User: A lysine in a loop of my target, a bacterial VOC family protein, sits right beside an arginine and offers a nanobody both a positive charge and a long carbon chain to rest against.

The target sequence is: MAQFRFCYFTPLYDETVAFYRDGMGFPLIESWDRHADDRGSLFQAASGIIEVIVRPQGPSSHLWDDRPPQGACMVIEVADVDDTHRRCVARKLPVTQPLTNQSWGHRSFCVREPNGLTLYLFSELSRPLA

The starting nanobody is: QVKLQQSGGGLVQPGGSLRLSCAASESISKFFAVGWYRQAPGNQRELVATIYSSGITLYADSVKGRFTISRDNAKNTVYLQMNNLEPGDTAVYYCNLFKFINPEDDEDYWGQGTQVTVSS

Co-folded model of the target and the binder:
Amino acid sequence: MAQFRFCYFTPLYDETVAFYRDGMGFPLIESWDRHADDRGSLFQAASGIIEVIVRPQGPSSHLWDDRPPQGACMVIEVADVDDTHRRCVARKLPVTQPLTNQSWGHRSFCVREPNGLTLYLFSELSRPLA
Amino acid sequence: QVKLQQSGGGLVQPGGSLRLSCAASESISKFFAVGWYRQAPGNQRELVATIYSSGITLYADSVKGRFTISRDNAKNTVYLQMNNLEPGDTAVYYCNLFKFINPEDDEDYWGQGTQVTVSS
């Protein structure tokens, strides 16, 4: 099955890996560490993959832009957003929007990752079981 | 075992300023989150401000624009500059250092508390 992968470079590699692996608890799928400026990690985020890579150093470093995108966020559905939120708060993650029932049918909250990207975590508002 | 020593509180009039300090017995640069919480009598402890190892800062809505968190890694000290203080800021303020180890054994250290009283 084809999978979407969001990939970005970071000058804050160790902090970013800790955020996804330790903070969010996202499974590490694959990593490499060939040398200091050739490291990367892939994390499972629902049905997609988040890939973070060390920003290259040296003569070609001007070819890479590690500024966070503007006007975008990563929307991630989770099975139990209340449990996810509880873990994020307990682990001191930067919750930038509180857990709220939204008028568009989500129960959601936002966290900010080390490079300034927003994660929007949600579950669908439940219906009564029939 | 990290020990935290707080200082800088006291009594101040509305509109006044205070600076809180929290000195750690070891390097604060290794911590994921370094921050300040407060607790008024009869209330739950609430987040005031946090500074992350990434440099991101987070503030409670009630203190945005009035309070500033900062750190000095060379002195292992975190600060909270509090300006334009209001009676609603009256509380015991606690510094906190947090580091991931694993979900059931994270390091979560708290200072002894510093009273801030804002009275007319």

How do they meet?

Advisor: All structures and binding effects here are computed estimates, with no experimental test behind them. Numbering is sequential along each chain and follows no antibody scheme.

That pair is the target's Lys92 and Arg91. In the binder's CDR3 loop, Asp108 and Asp106 form salt bridges with them, respectively. Binder Phe98 lies against both, and Phe100 covers target Asp22, Gly23 and Arg91. In CDR2, Tyr52 hydrogen-bonds to the Lys92 backbone and rests along target Lys92, Leu93 and Pro94. Binder Leu58 also meets Pro94, while Ser54 and Ile56 touch target Pro114. From CDR1, Phe32 reaches target Leu93.

User: What happens with F100S and D106E in the binder?

Advisor: This mutant is predicted to bind far worse. Ser100 loses the ring's contacts, and Glu106 does not keep the salt bridge to target Arg91. A few contacts appear elsewhere but evidently fail to compensate. The starting design remains the incumbent, the best so far and the base for each new mutant.

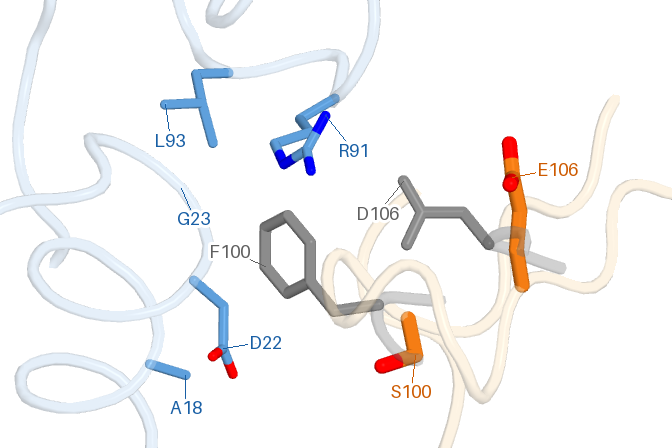
F100S and D106E near target Asp22, Gly23 and Arg91, with old side chains gray, new ones orange and target residues blue. Throughout, dashed lines are the polar contacts of just the one model drawn; the discussion ignores those that don't recur across predictions.

User: What about F32N, L58H and N102E?

Advisor: They rank far worse. Two hydrophobic side chains that touched target Leu93 and Pro94 become polar, and an acid enters CDR3 near target Arg91. Lost packing is plausible, but the mutant cannot be placed reliably, so its contacts are unknown.

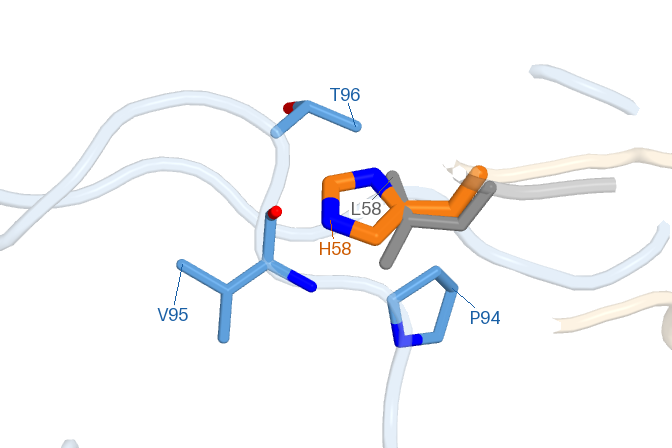
L58H beside target Pro94, Val95 and Thr96.

User: And F100K alone?

Advisor: It is expected to reduce affinity sharply, and no dependable binding arrangement emerges. This isolates binder Phe100 as important. Its flat ring probably suits the surface over target Gly23 and Arg91, whereas a flexible lysine brings positive charge close to that arginine.

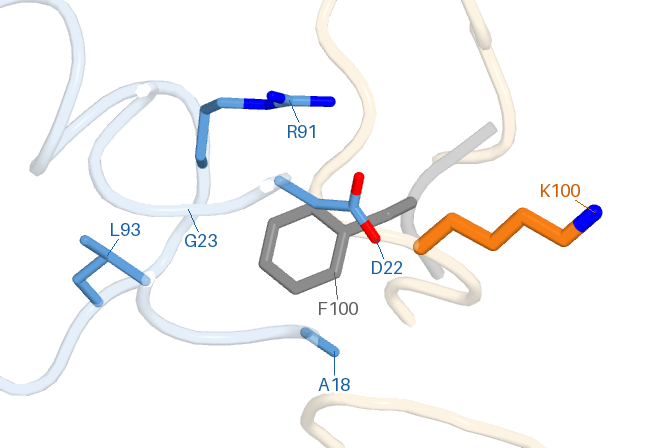
F100K laid onto the earlier design's pose, near target Asp22, Gly23 and Arg91.

User: How do Y52F, L58Q and N102D fare?

Advisor: Predicted binding is far worse, with no trustworthy pose. Phe52 lacks the hydroxyl that bonded to the target's Lys92 backbone, and Gln58 is a more polar partner for target Pro94. Either could matter, as could the new acid in CDR3.

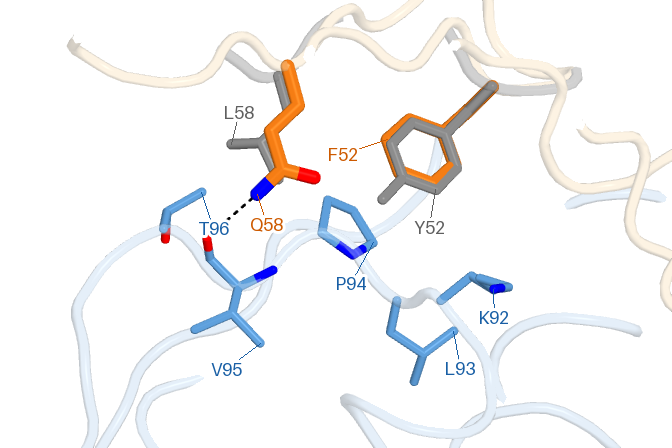
Y52F and L58Q alongside target Lys92, Leu93 and Pro94.

User: What does E104T do?

Advisor: It is predicted to bind better and becomes the incumbent. In CDR3, Glu104 had no stable target contact, and Thr104 only grazes target Arg91. The gains lie elsewhere: binder Asp105 makes a backbone hydrogen bond to Arg91, Phe100 reaches target Leu93, and Ile56 meets target Arg112. Removing an unpaired charge from this acidic loop may help it settle.

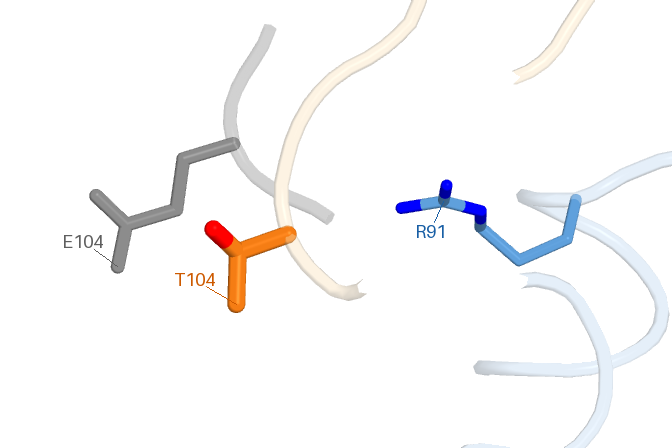
E104T near target Arg91, with the old binder laid onto the new pose.

User: And adding I56Y and D105V?

Advisor: The pair is expected to enhance affinity, and both are carried forward. Tyr56 keeps contact with target Arg112 and trades Pro114 for Pro94, partners that suit an aromatic face. Val105 retains the backbone bond to target Arg91, which needs no acidic side chain, and binder Pro103 now rests on target Arg21. Neither mutation can be credited alone.

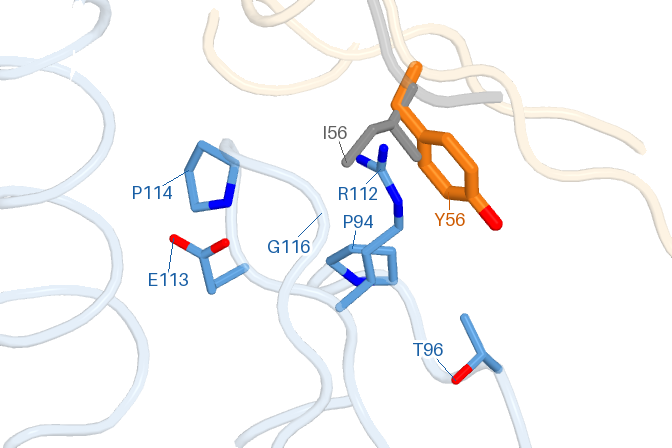
I56Y among target Pro94, Arg112 and Pro114.

User: What comes of P103S with D106A?

Advisor: It ranks about level, so the incumbent stays. Pro103 touched target Arg21 and made backbone bonds to Arg87 and Arg91; Ser103 makes them to target Asp22 and Arg87. Ala106 gives up the Arg91 salt bridge, while binder Thr104 gains a backbone bond there. That bridge seems dispensable, at least in this setting.

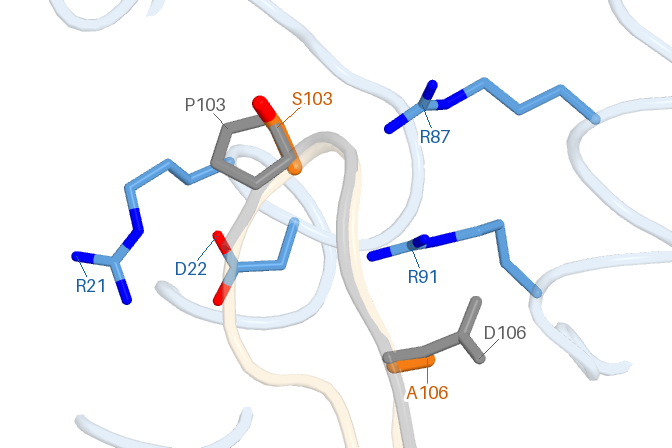
P103S and D106A with target Arg21, Asp22, Arg87 and Arg91.

User: How about Y52L, L58F and V105Y?

Advisor: A large drop in affinity is expected. Leu52 touches only target Pro94, losing the hydrogen bond and the packing along Lys92 and Leu93. Phe58 still meets Pro94, but Tyr105 loses the backbone bond to target Arg91. The two missing hydrogen bonds are likely contributors.

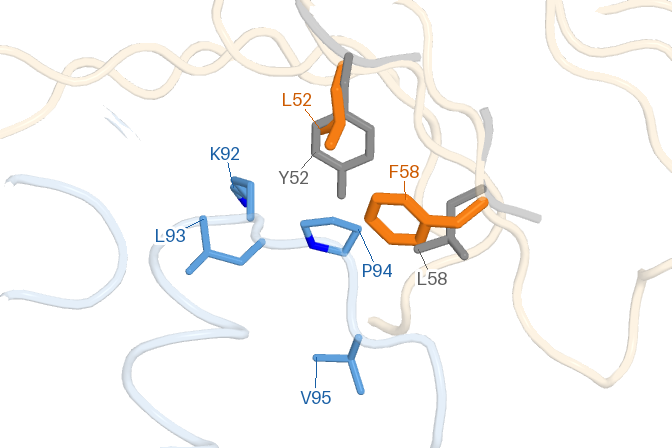
Y52L and L58F beside target Lys92, Leu93 and Pro94.

User: What about N96D, F98L and F100Q, all in CDR3?

Advisor: Together they rank far worse. Asp96 gains a salt bridge to target Lys92, but Leu98 no longer reaches target Arg91, and Gln100 holds none of the ring's contacts. Binder Pro103 also leaves target Arg21. An extra charge pair apparently cannot replace the aromatic packing.

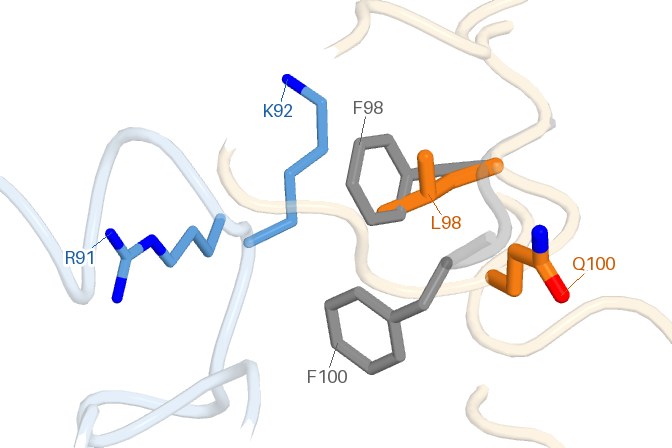
F100Q and F98L near target Arg91 and Lys92, with the old binder laid onto the new pose.

User: And N96D with S54P?

Advisor: Predicted binding is essentially unchanged, and neither is kept. Asp96 again pairs with target Lys92, Pro54 meets target Leu12 instead of Pro114, and binder Tyr56 loses target Pro94. N96D thus looks tolerable, which points to the phenylalanine replacements in the previous mutant.

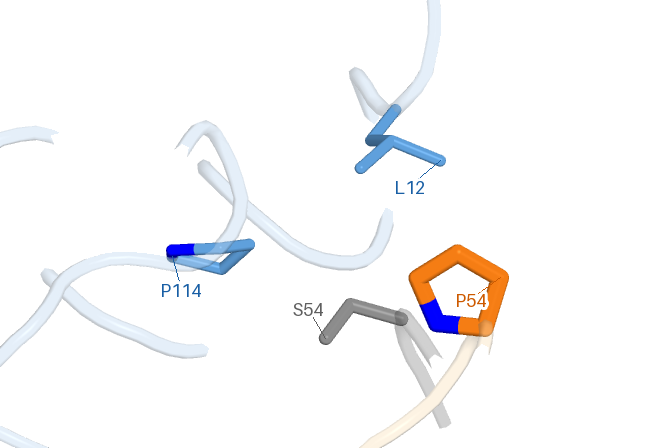
S54P with target Leu12 and Pro114.

User: What does Y52N do by itself?

Advisor: It is predicted to bind far worse, leaving no reliable pose. Asparagine can form hydrogen bonds, but it is probably too short to reach the target's Lys92 backbone, and it has no ring to lay against Pro94.

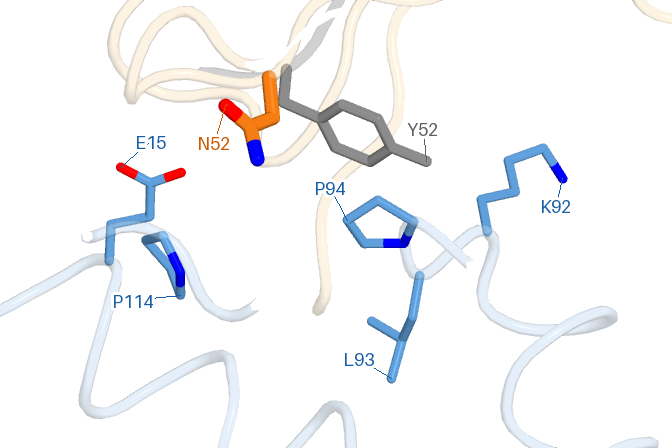
Y52N near target Lys92, Leu93 and Pro94.

User: How does F100L with P103D compare?

Advisor: It ranks far below the incumbent. Leu100 keeps target Asp22, Gly23 and Arg91 but loses Ala18 and Leu93. Asp103 forms a salt bridge with target Arg87 while giving up Arg21, and binder Val105 loses its backbone bond. Reduced coverage and a looser loop without proline may both contribute.

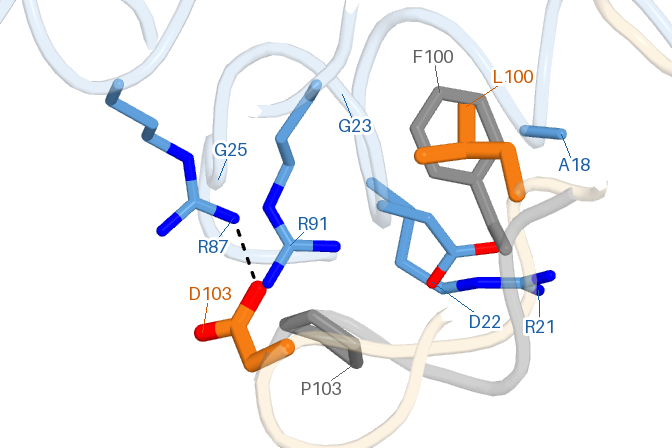
F100L and P103D among target Ala18, Arg21, Asp22, Arg87 and Arg91.

User: What about N96K and D106G?

Advisor: They are expected to reduce affinity greatly, and the binder's placement becomes uncertain. Lys96 would put a like charge near target Lys92, while Gly106 removes the bridge to target Arg91 and adds flexibility. Since an Ala106 mutant held level, repulsion or loop disorder seems likelier than the lost bridge alone.

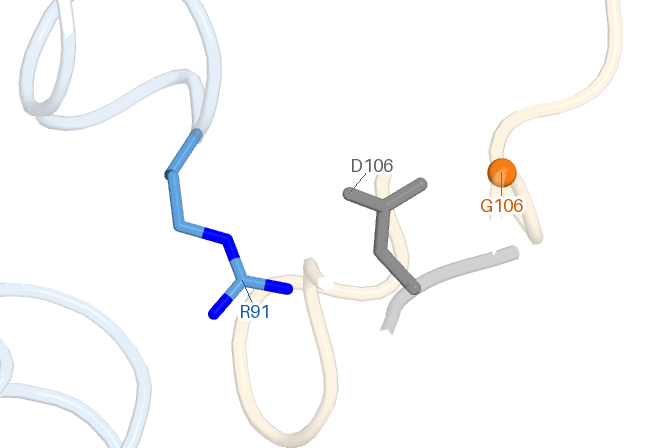
D106G laid onto the earlier design's pose, beside target Arg91.

User: And F98V, T104Y and D106L?

Advisor: Much weaker binding is predicted, with no convincing complex to inspect. Val98 removes the ring that spanned target Arg91 and Lys92, Tyr104 adds bulk nearby, and Leu106 cannot form a salt bridge. Their effects cannot be separated.

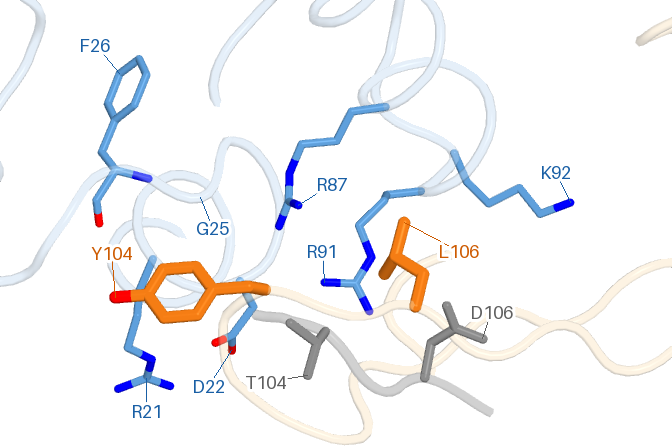
T104Y and D106L laid onto the earlier design's pose, near target Arg87, Arg91 and Lys92.

User: What happens with S54Y, Y56D and D108E?

Advisor: This mutant ranks better and takes over as incumbent. Tyr54 keeps target Pro114 and extends to Leu12 and Glu15. Asp56 replaces ring packing with a salt bridge to target Arg112. Glu108 preserves the bridge to target Lys92, which gains packing from binder Phe32 and Ala33 and a hydrogen bond from framework Tyr37. Binder Tyr52 and Phe100 lose target Leu93, but wider coverage and charge pairing plausibly outweigh that. The credit belongs to the set.

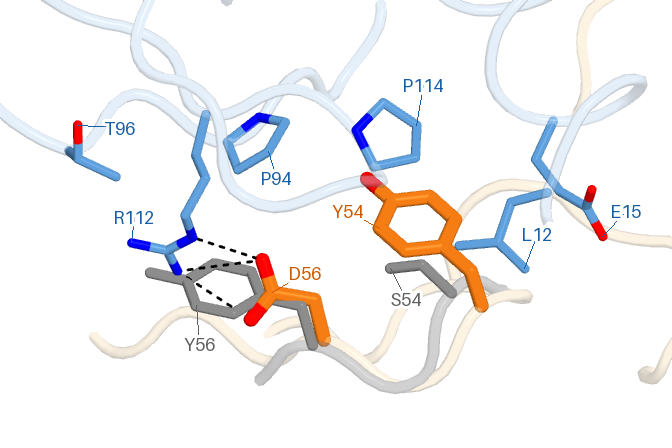
S54Y and Y56D among target Leu12, Glu15, Arg112 and Pro114.

User: How about Y54R and D106P?

Advisor: The pair is predicted to bind far worse, and no pose is dependable. Arg54 might seem to suit target Glu15, but it removes the ring against Leu12 and Pro114 and adds positive charge near target Arg112. Pro106 cannot bridge to target Arg91 and may also distort CDR3.

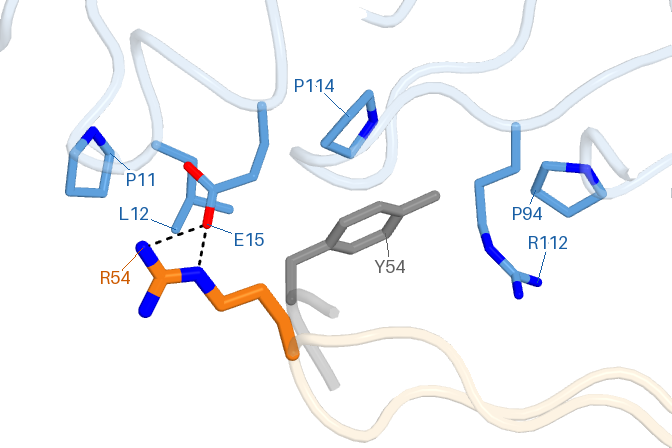
Y54R near target Leu12, Glu15, Arg112 and Pro114.

User: What do L58F and F98L do?

Advisor: Expected affinity falls steeply. Phe58 extends from target Pro94 to Val95 and Thr96, yet Leu98 loses target Arg91. Binder Val105 also loses its bond to Arg91, and Phe32 leaves target Lys92. Shrinking Phe98 is the likelier cause, though neither mutation appears alone.

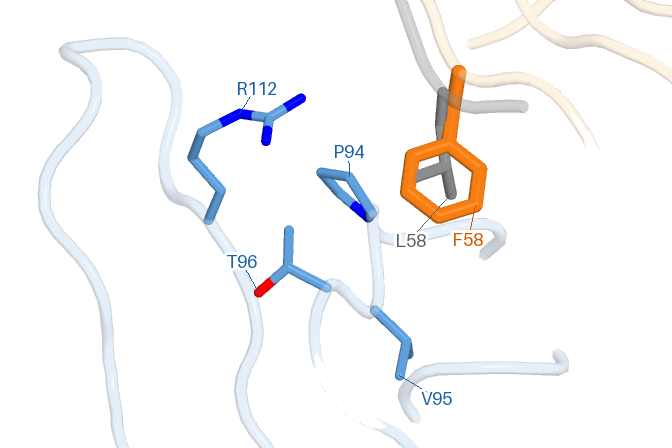
L58F beside target Pro94, Val95 and Thr96.

User: And Y52K with F100Y?

Advisor: That mutant ranks far worse. Lys52 keeps the bond to the target's Lys92 backbone but loses Pro94. Tyr100 adds a bond to the target's Arg91 backbone but loses Ala18. Binder Tyr54 also leaves target Leu12, and Val105 loses its backbone bond. Hydrogen bonds seem a poor substitute for packing here.

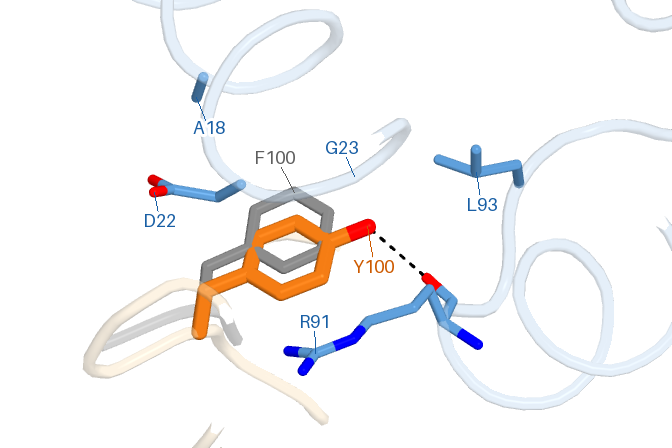
F100Y with target Ala18, Asp22, Gly23 and Arg91.

User: Which design is best overall?

Advisor: The incumbent carrying S54Y, I56D, E104T, D105V and D108E relative to the start. It is predicted to bind far better than the starting nanobody, with a confidently modeled interface.

Its sequence is: QVKLQQSGGGLVQPGGSLRLSCAASESISKFFAVGWYRQAPGNQRELVATIYSYGDTLYADSVKGRFTISRDNAKNTVYLQMNNLEPGDTAVYYCNLFKFINPTVDEEYWGQGTQVTVSS

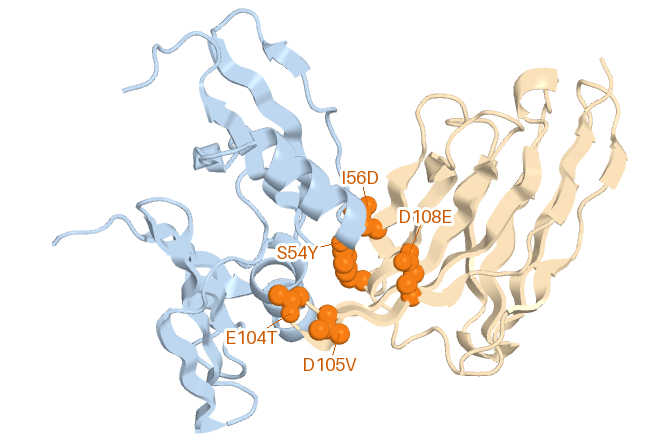
The final complex, with the target pale blue, the binder pale orange and side chains that differ from the start as orange spheres.

User: So what does this target want from a binder?

Advisor: The predictions favor aromatic rings around the target's stretch from Arg91 to Pro94. Single mutations support binder Tyr52, which combines packing with a bond to the Lys92 backbone, and Phe100, which covers target Ala18, Asp22, Gly23 and Arg91. Combined mutations suggest keeping binder Phe98 across Arg91 and Lys92 too.

Around that core, they favor, as a group, binder Tyr54 against target Leu12 and Pro114 and acids at binder positions 56 and 108 facing target Arg112 and Lys92. Neutral residues suit binder positions 104 and 105, where the loop engages Arg91 through backbone bonding.

They disfavor shrinking the core rings or swapping them for charged side chains, even when contacts appear elsewhere. More tentatively, they argue against adding positive charge near the target's basic residues or placing glycine or proline at binder position 106.